# Mutating a minibinder against 6-carboxy-5,6,7,8-tetrahydropterin synthase

The binder covered a histidine-rich surface of 6-carboxy-5,6,7,8-tetrahydropterin synthase, made mostly of strands and loops. All structures and binding effects here were computed, and none was measured experimentally.

Target sequence: MLKTSVTKLFTFEAAHQLPDHNGKCARLHGHSYKLEVTVSGPLQNIGSSDGMVIDFADLSKIVNEQIIDQWDHRFLNDILPFRTTAENLAVETFKRLTQADLTVNRIKLWETSKAYVEVTK

Starting binder, 80 residues: DNNIKVKIKYSVIDDDEIKEHTVTIPFSDFPEVIKELIKKVRKSKTPKAIQRLAANLIAYLLERRGGIVDELWIEEFEII

Structure prediction before any mutation:
């Protein structure tokens, strides 16, 4: 049986610090984060979304509202109640998007061009 | 006036060397949110206001250098 999913890429810039870290991340710094959101599900069979898992515009609206617009250009430590590691950001992204009724299959978050974390269900 | 002179350290894609740069950004170049933060810092100079301005400056600089800079730190800045 074939399984279908769609993925869209988002970016945001944010600053943070990890106070307990014994390296350079303990200082205030920032990243250009790259976020991939993968949503799975059956193809729709109604209206303009016929043949789609989800309309990419609808996916973008939810991700922008829940994640990008909340975190972009922010000091993450001021708005998040947890240590702002890339792992914790990716897990929080998964939780928020699931609570917004997306069937999230995978969250992939690059903290740098060479380092990413991945959360799957 | 209310320009920002900022000293940064940063790394670029595919280069592990940490680079340093000092830049002066005219007040007029900033979006309104940063303009308001600059005014707040001049009025009160609280550690929280300074930190929030610094965080917004980091995001501003990253956006202008997008796709090239991996990590960026502010070493110091001055409102002049």
């Amino acid at each position: 049986m074939l399984k279908t999913s769609v993925t869209k890429l988002f970016t945001f810039e944010a600053a943070h610090q990890l106070p307990d870290h014994n390296g350079k991340c303990a200082r205030l710094h920032g990243h250009s984060y790259k976020l991939e959101v993968t949503v799975s599900g059956p193809l729709q069979n109604i209206g303009s979304s016929d043949g789609m898992v989800i309309d990419f515009a609808d996916l973008s609206k939810i991700v922008n509202e829940q994640i990008i617009d909340q975190w972009d250009h922010r000091f993450l430590n001021d708005i998040l109640p947890f240590r702002t590691t890339a792992e914790n950001l990716a897990v929080e992204t998964f939780k928020r998007l699931t609570q917004a009724d997306l069937t999230v299959n995978r969250i992939k978050l690059w903290e740098t061009s060479k380092a990413y974390v991945e959360v799957t269900k | 006036d209310n320009n920002i002179k900022v000293k940064i350290k940063y790394s670029v894609i595919d280069d592990d060397e940490i680079k340093e740069h000092t830049v002066t950004i005219p007040f007029s170049d900033f979006p309104e949110v940063i303009k308001e933060l600059i005014k707040k810092v001049r009025k009160s100079k609280t550690p929280k206001a300074i930190q929030r301005l610094a965080a917004n400056l980091i995001a501003y600089l990253l956006e202008r250098r997008g796709g090239i800079v991996d990590e960026l730190w502010i070493e110091e800045f001055e409102i002049i």

Initially, the binder's second helix lay across target A15, L28, H73 and F75, while its third strand ran beside target G30 and H31. Each round mutated the parent sequence, meaning the best binder so far.

## Round 1: E63→Q

E63→Q, in the second helix, left computed binding about level, and the parent sequence stayed. Like glutamate, glutamine hydrogen-bonded to target H73 and rested against it, suggesting that this contact did not need a negative charge.

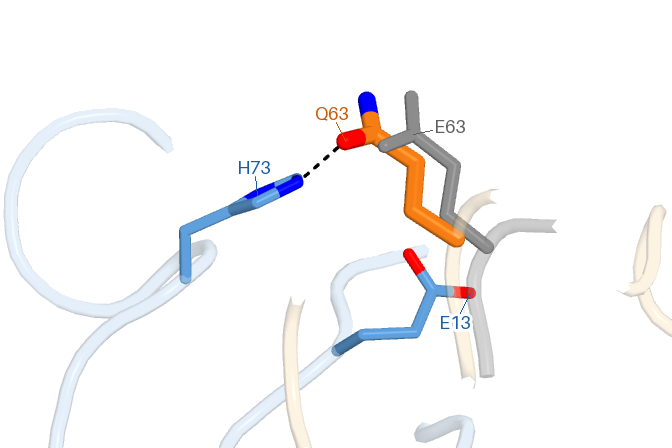
E63→Q near target E13 and H73, with the old side chain gray, the new one orange and target residues blue. Here and below, any dashes link polar atoms that lie close in one sampled model; only those that persist from model to model count as bonds in the text.

## Round 2: A59→V and I68→K

With A59→V in the second helix and I68→K in a loop, computed binding rose sharply, giving a new parent sequence. Valine kept alanine's contacts with target E13 and H73 and also reached A14. Position 68 had no lasting target contact either way. Binder R52 and D15 gained salt bridges to target D78 and K114, respectively. Fuller packing by valine was a plausible cause, but neither mutation was tested alone.

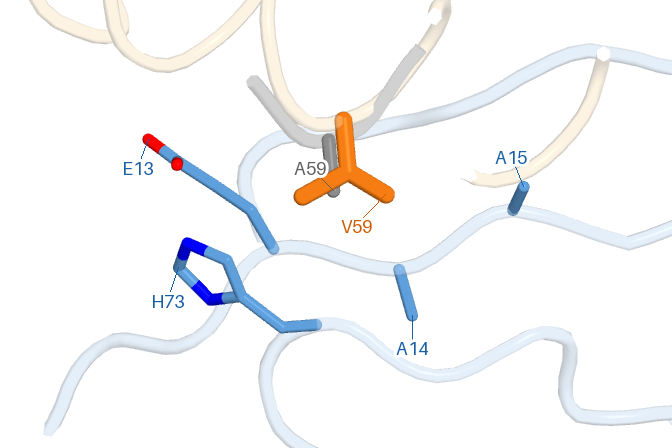
A59→V with target E13, A14, A15 and H73.

## Round 3: R52→E

The helix mutation R52→E underperformed in silico and was dropped. Arginine had formed a salt bridge with target D78, whereas glutamate found no stable partner. An acid was probably a poor match for that negatively charged spot.

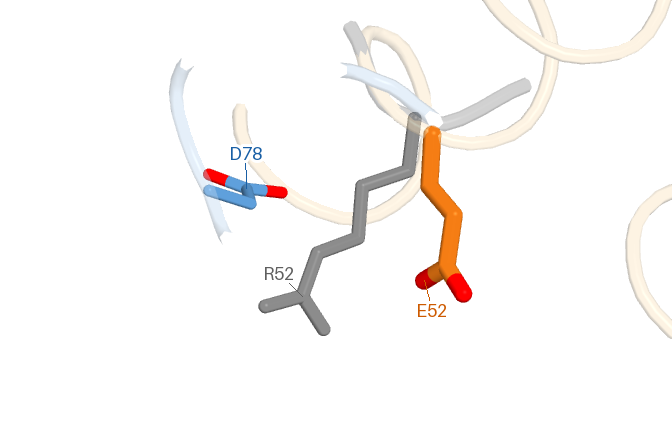
R52→E with target D78.

## Round 4: A55→L and L62→H

The calculation strongly disfavored A55→L with L62→H, both in the second helix, and the pair was discarded. In the parent sequence, A55 sat against target L28 and F75, and L62 against E13, G30 and H31. The mutant could not be placed reliably on the target. Crowding at 55 or added polarity at 62 might have been responsible.

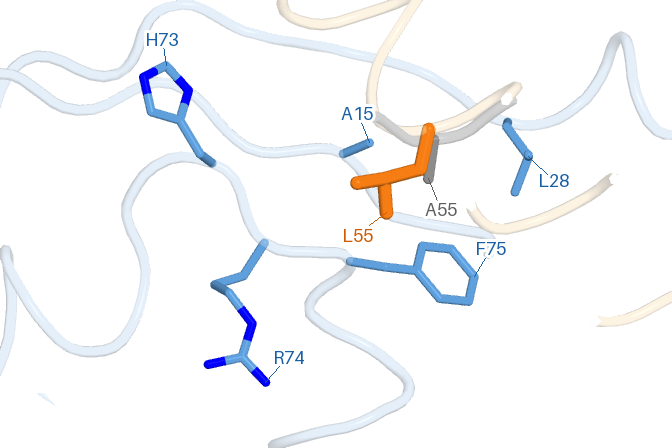
A55→L with target A15, L28, H73, R74 and F75.

## Round 5: E71→Y

Computed binding went down with E71→Y, in the third strand, so glutamate stayed. It had formed a salt bridge with target K24 and lain against H29 and H31. Tyrosine offered a hydrogen bond to K24 but lost the histidine contacts, perhaps because its rigid ring fitted poorly.

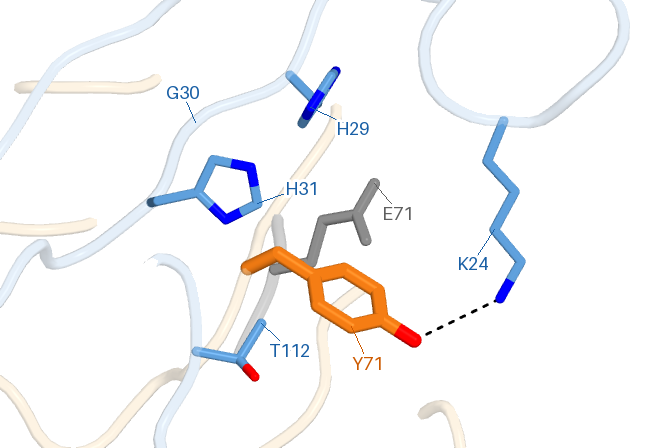
E71→Y with target K24, H29, G30, H31 and T112.

## Round 6: E71→Q

E71→Q also underperformed in silico and was set aside. Glutamine touched target H31 and T112 but lost H29 and the K24 salt bridge. Since the two side chains are similar in size, glutamate's charge may have helped seat it here.

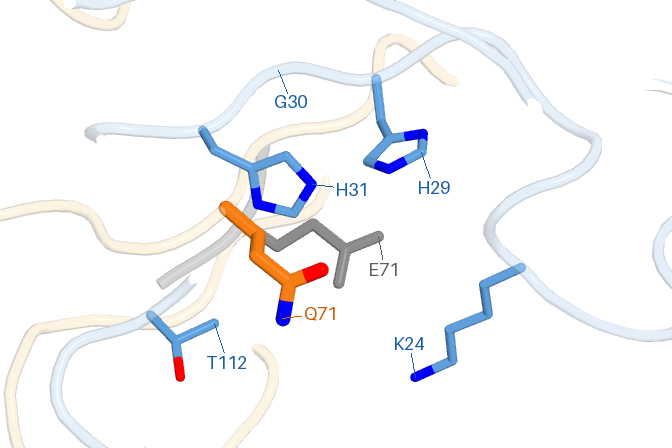
E71→Q with target K24, H29, G30, H31 and T112.

## Round 7: L62→K and E71→V

Combining L62→K in the helix with E71→V in the strand sent computed binding far down, and neither was kept. Lysine remained against target G30 and H31 and hydrogen-bonded to S32, but left E13. Valine retained only H29, and binder D70 lost a backbone hydrogen bond with target H31. Placing a charge in leucine's packed site may have been costly, though the valine could share the blame.

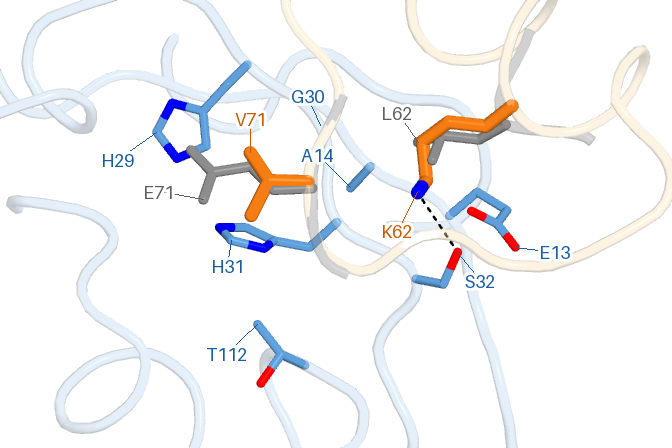
L62→K and E71→V with target E13, A14, H29, G30, H31, S32 and T112.

## Round 8: N56→Q and I74→D

N56→Q in the helix and I74→D in the third strand were jointly disfavored by the calculation, leaving the parent sequence in place. Asparagine had only grazed target H73, while the longer glutamine hydrogen-bonded to its backbone. Position 74 traded a faint contact with target R27 for one with L28. Aspartate suits strands poorly, which may have outweighed the new bond.

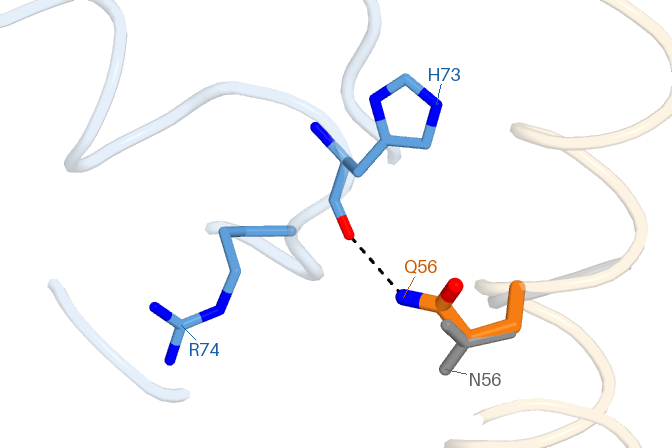
N56→Q with target H73 and R74.

## Round 9: E71→S and W73→H

The strand pair E71→S and W73→H lowered computed binding and was not retained. Serine lost the salt bridge to target K24 and merely brushed H29, G30 and H31. Histidine kept tryptophan's contacts with target R27 and H29, adding a hydrogen bond to R27. Binder D70 lost its hydrogen bonds to target S113. The smaller side chains may have supported the strand less well.

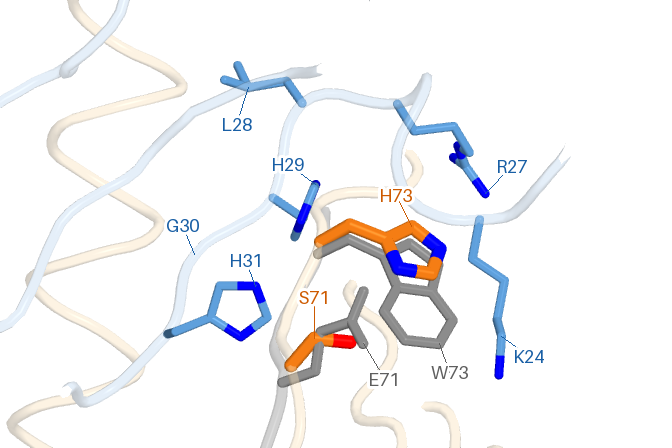
W73→H and E71→S with target K24, R27, L28, H29, G30 and H31.

## Round 10: V69→A

V69→A, in the loop before the third strand, outperformed the parent sequence in silico and replaced it. Valine had made no persistent target contact. With alanine, the backbone at both 69 and binder G67 hydrogen-bonded to target S32, as if the smaller side chain let the loop settle closer. The gain came despite lost salt bridges from binder D15, E71 and E75 to target K114, K24 and R27, respectively.

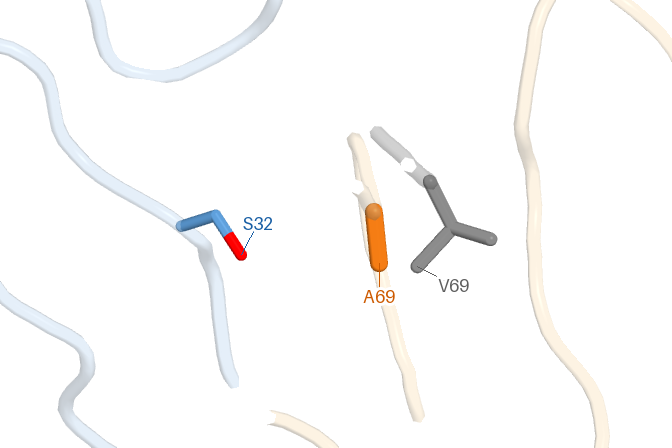
V69→A with target S32.

## Round 11: N56→H

The calculation favored the helix mutation N56→H, which joined the parent sequence. Asparagine had skimmed target H73, and histidine lightly touched both H73 and F75. Binder R52 now also leaned on F75. The ring may have helped organize this aromatic patch, but its own contacts were too faint to explain the gain.

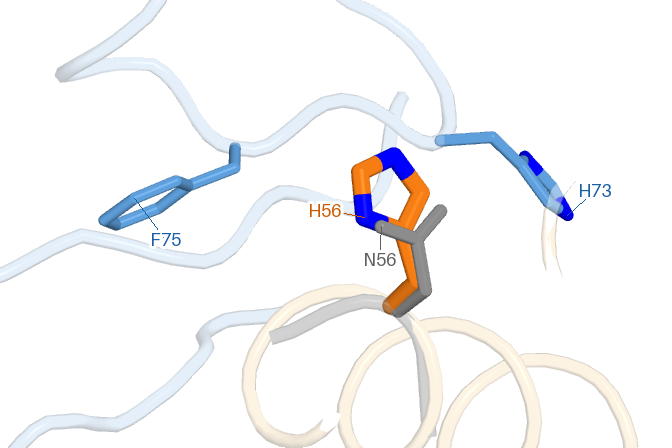
N56→H with target H73 and F75.

## Round 12: E63→G

Computed binding fell steeply with E63→G, so it was rejected. Glycine lost both the hydrogen bond and the packing against target H73, and it may also have loosened the helix. Given glutamine's neutral result, this position seemed to need reach and hydrogen bonding more than charge.

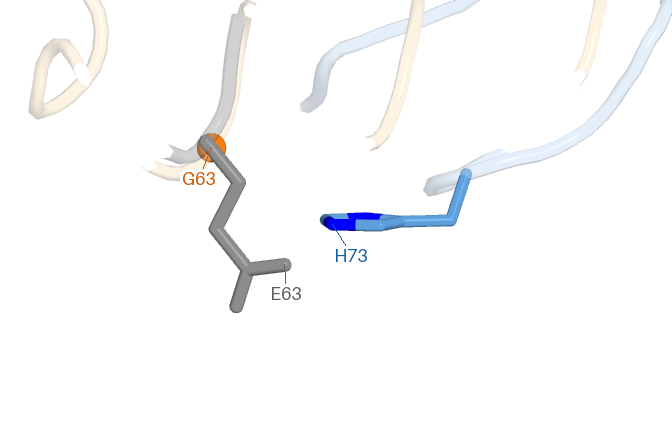
E63→G with target H73.

## Round 13: L72→V

In the third strand, L72→V underperformed in silico and went no further. The backbone hydrogen bond to target G30 survived, but binder A69 lost its backbone pairing with target S32, and binder Q51 and R52 lost contacts with target Q17 and F75, respectively. Leucine may therefore have helped position the neighboring loop and helix.

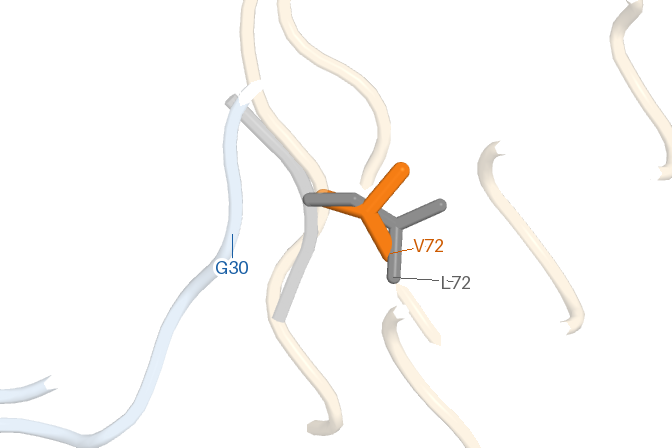
L72→V with target G30.

## Round 14: R52→Q and D70→N

R52→Q in the helix plus D70→N in the strand brought computed binding down, and the parent sequence stood. Glutamine reduced the salt bridge with target D78 to a hydrogen bond and left F75. Asparagine preserved the hydrogen bonds to target H31 and S113, losing only the packing on S113. Losing arginine looked the likelier cause, consistent with R52→E, though the effects were not separated.

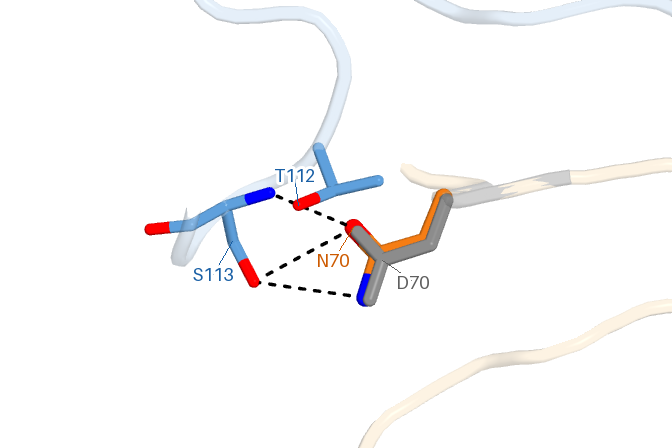
D70→N with target T112 and S113.

## Round 15: G67→A and D70→T

The calculation disfavored G67→A in the loop with D70→T in the strand, and both were abandoned. Alanine lost glycine's backbone bond to target S32 and only brushed E13. Threonine paired its backbone with S32 but gave up aspartate's contacts with target H31, T112 and S113. A stiffer loop or the missing polar network could explain the decline.

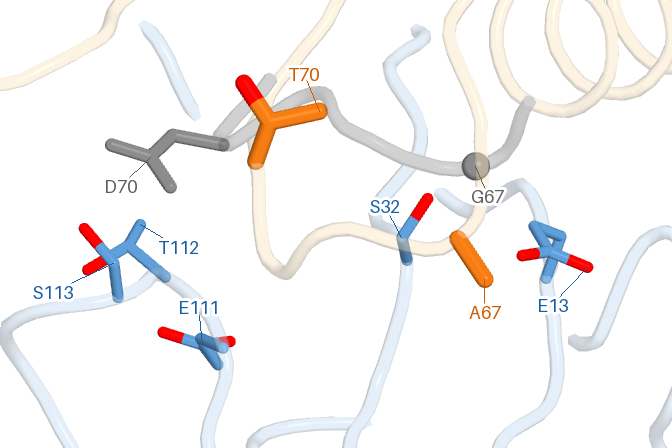
D70→T and G67→A with target E13, S32, E111, T112 and S113.

## Round 16: V59→I and E63→R

The helix pair V59→I and E63→R made little difference in silico and was not adopted. Isoleucine kept valine's contacts with target A15 and H73 while exchanging A14 for R74. Arginine hydrogen-bonded to H73 and lay against it as glutamate had, again suggesting that charge was secondary there.

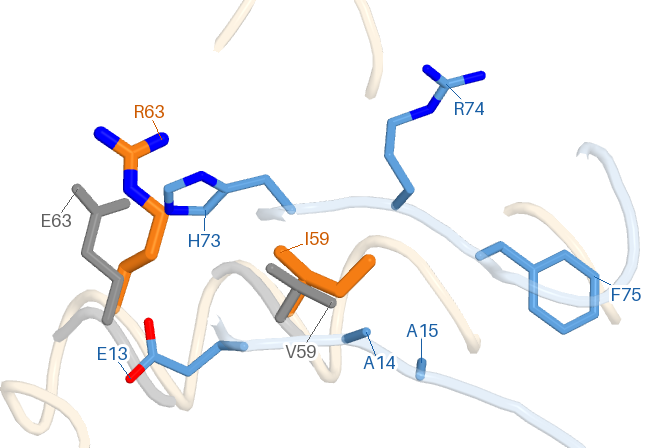
V59→I and E63→R with target E13, A14, A15, H73, R74 and F75.

## The resulting binder

The best design carried N56→H, A59→V, I68→K and V69→A. It far outperformed the starting binder in silico, and its interface was predicted with confidence.

Final sequence: DNNIKVKIKYSVIDDDEIKEHTVTIPFSDFPEVIKELIKKVRKSKTPKAIQRLAAHLIVYLLERRGGKADELWIEEFEII

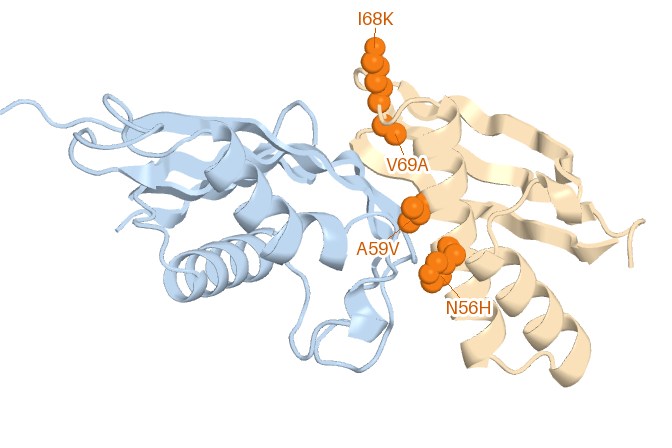
The final complex, with the target pale blue, the binder pale orange and side chains that differ from the start as orange spheres.

## What this target wants

Along the binder's helix, the predictions favored arginine at 52 facing target D78 and F75, histidine at 56, and a long hydrogen-bonding side chain at 63 against target H73. The best design packed A55, I58, V59 and L62 onto the surface around target A15, L28 and G30, although no single mutation tested these nonpolar positions.

In the loop and strand, the predictions favored alanine at 69, with backbone bonds to target S32, glutamate at 71 beside target H29 and H31, and leucine at 72. Binder G67, D70 and W73 completed that edge, with D70 bonding to target S113.

The predictions argued against glutamate at 52, glycine at 63, tyrosine or glutamine at 71, and valine at 72. Paired mutations also cautioned against bulk at 55, polar residues at 62, and disturbing G67 and D70 together. Peripheral salt bridges were a poor guide, since several vanished as computed binding improved.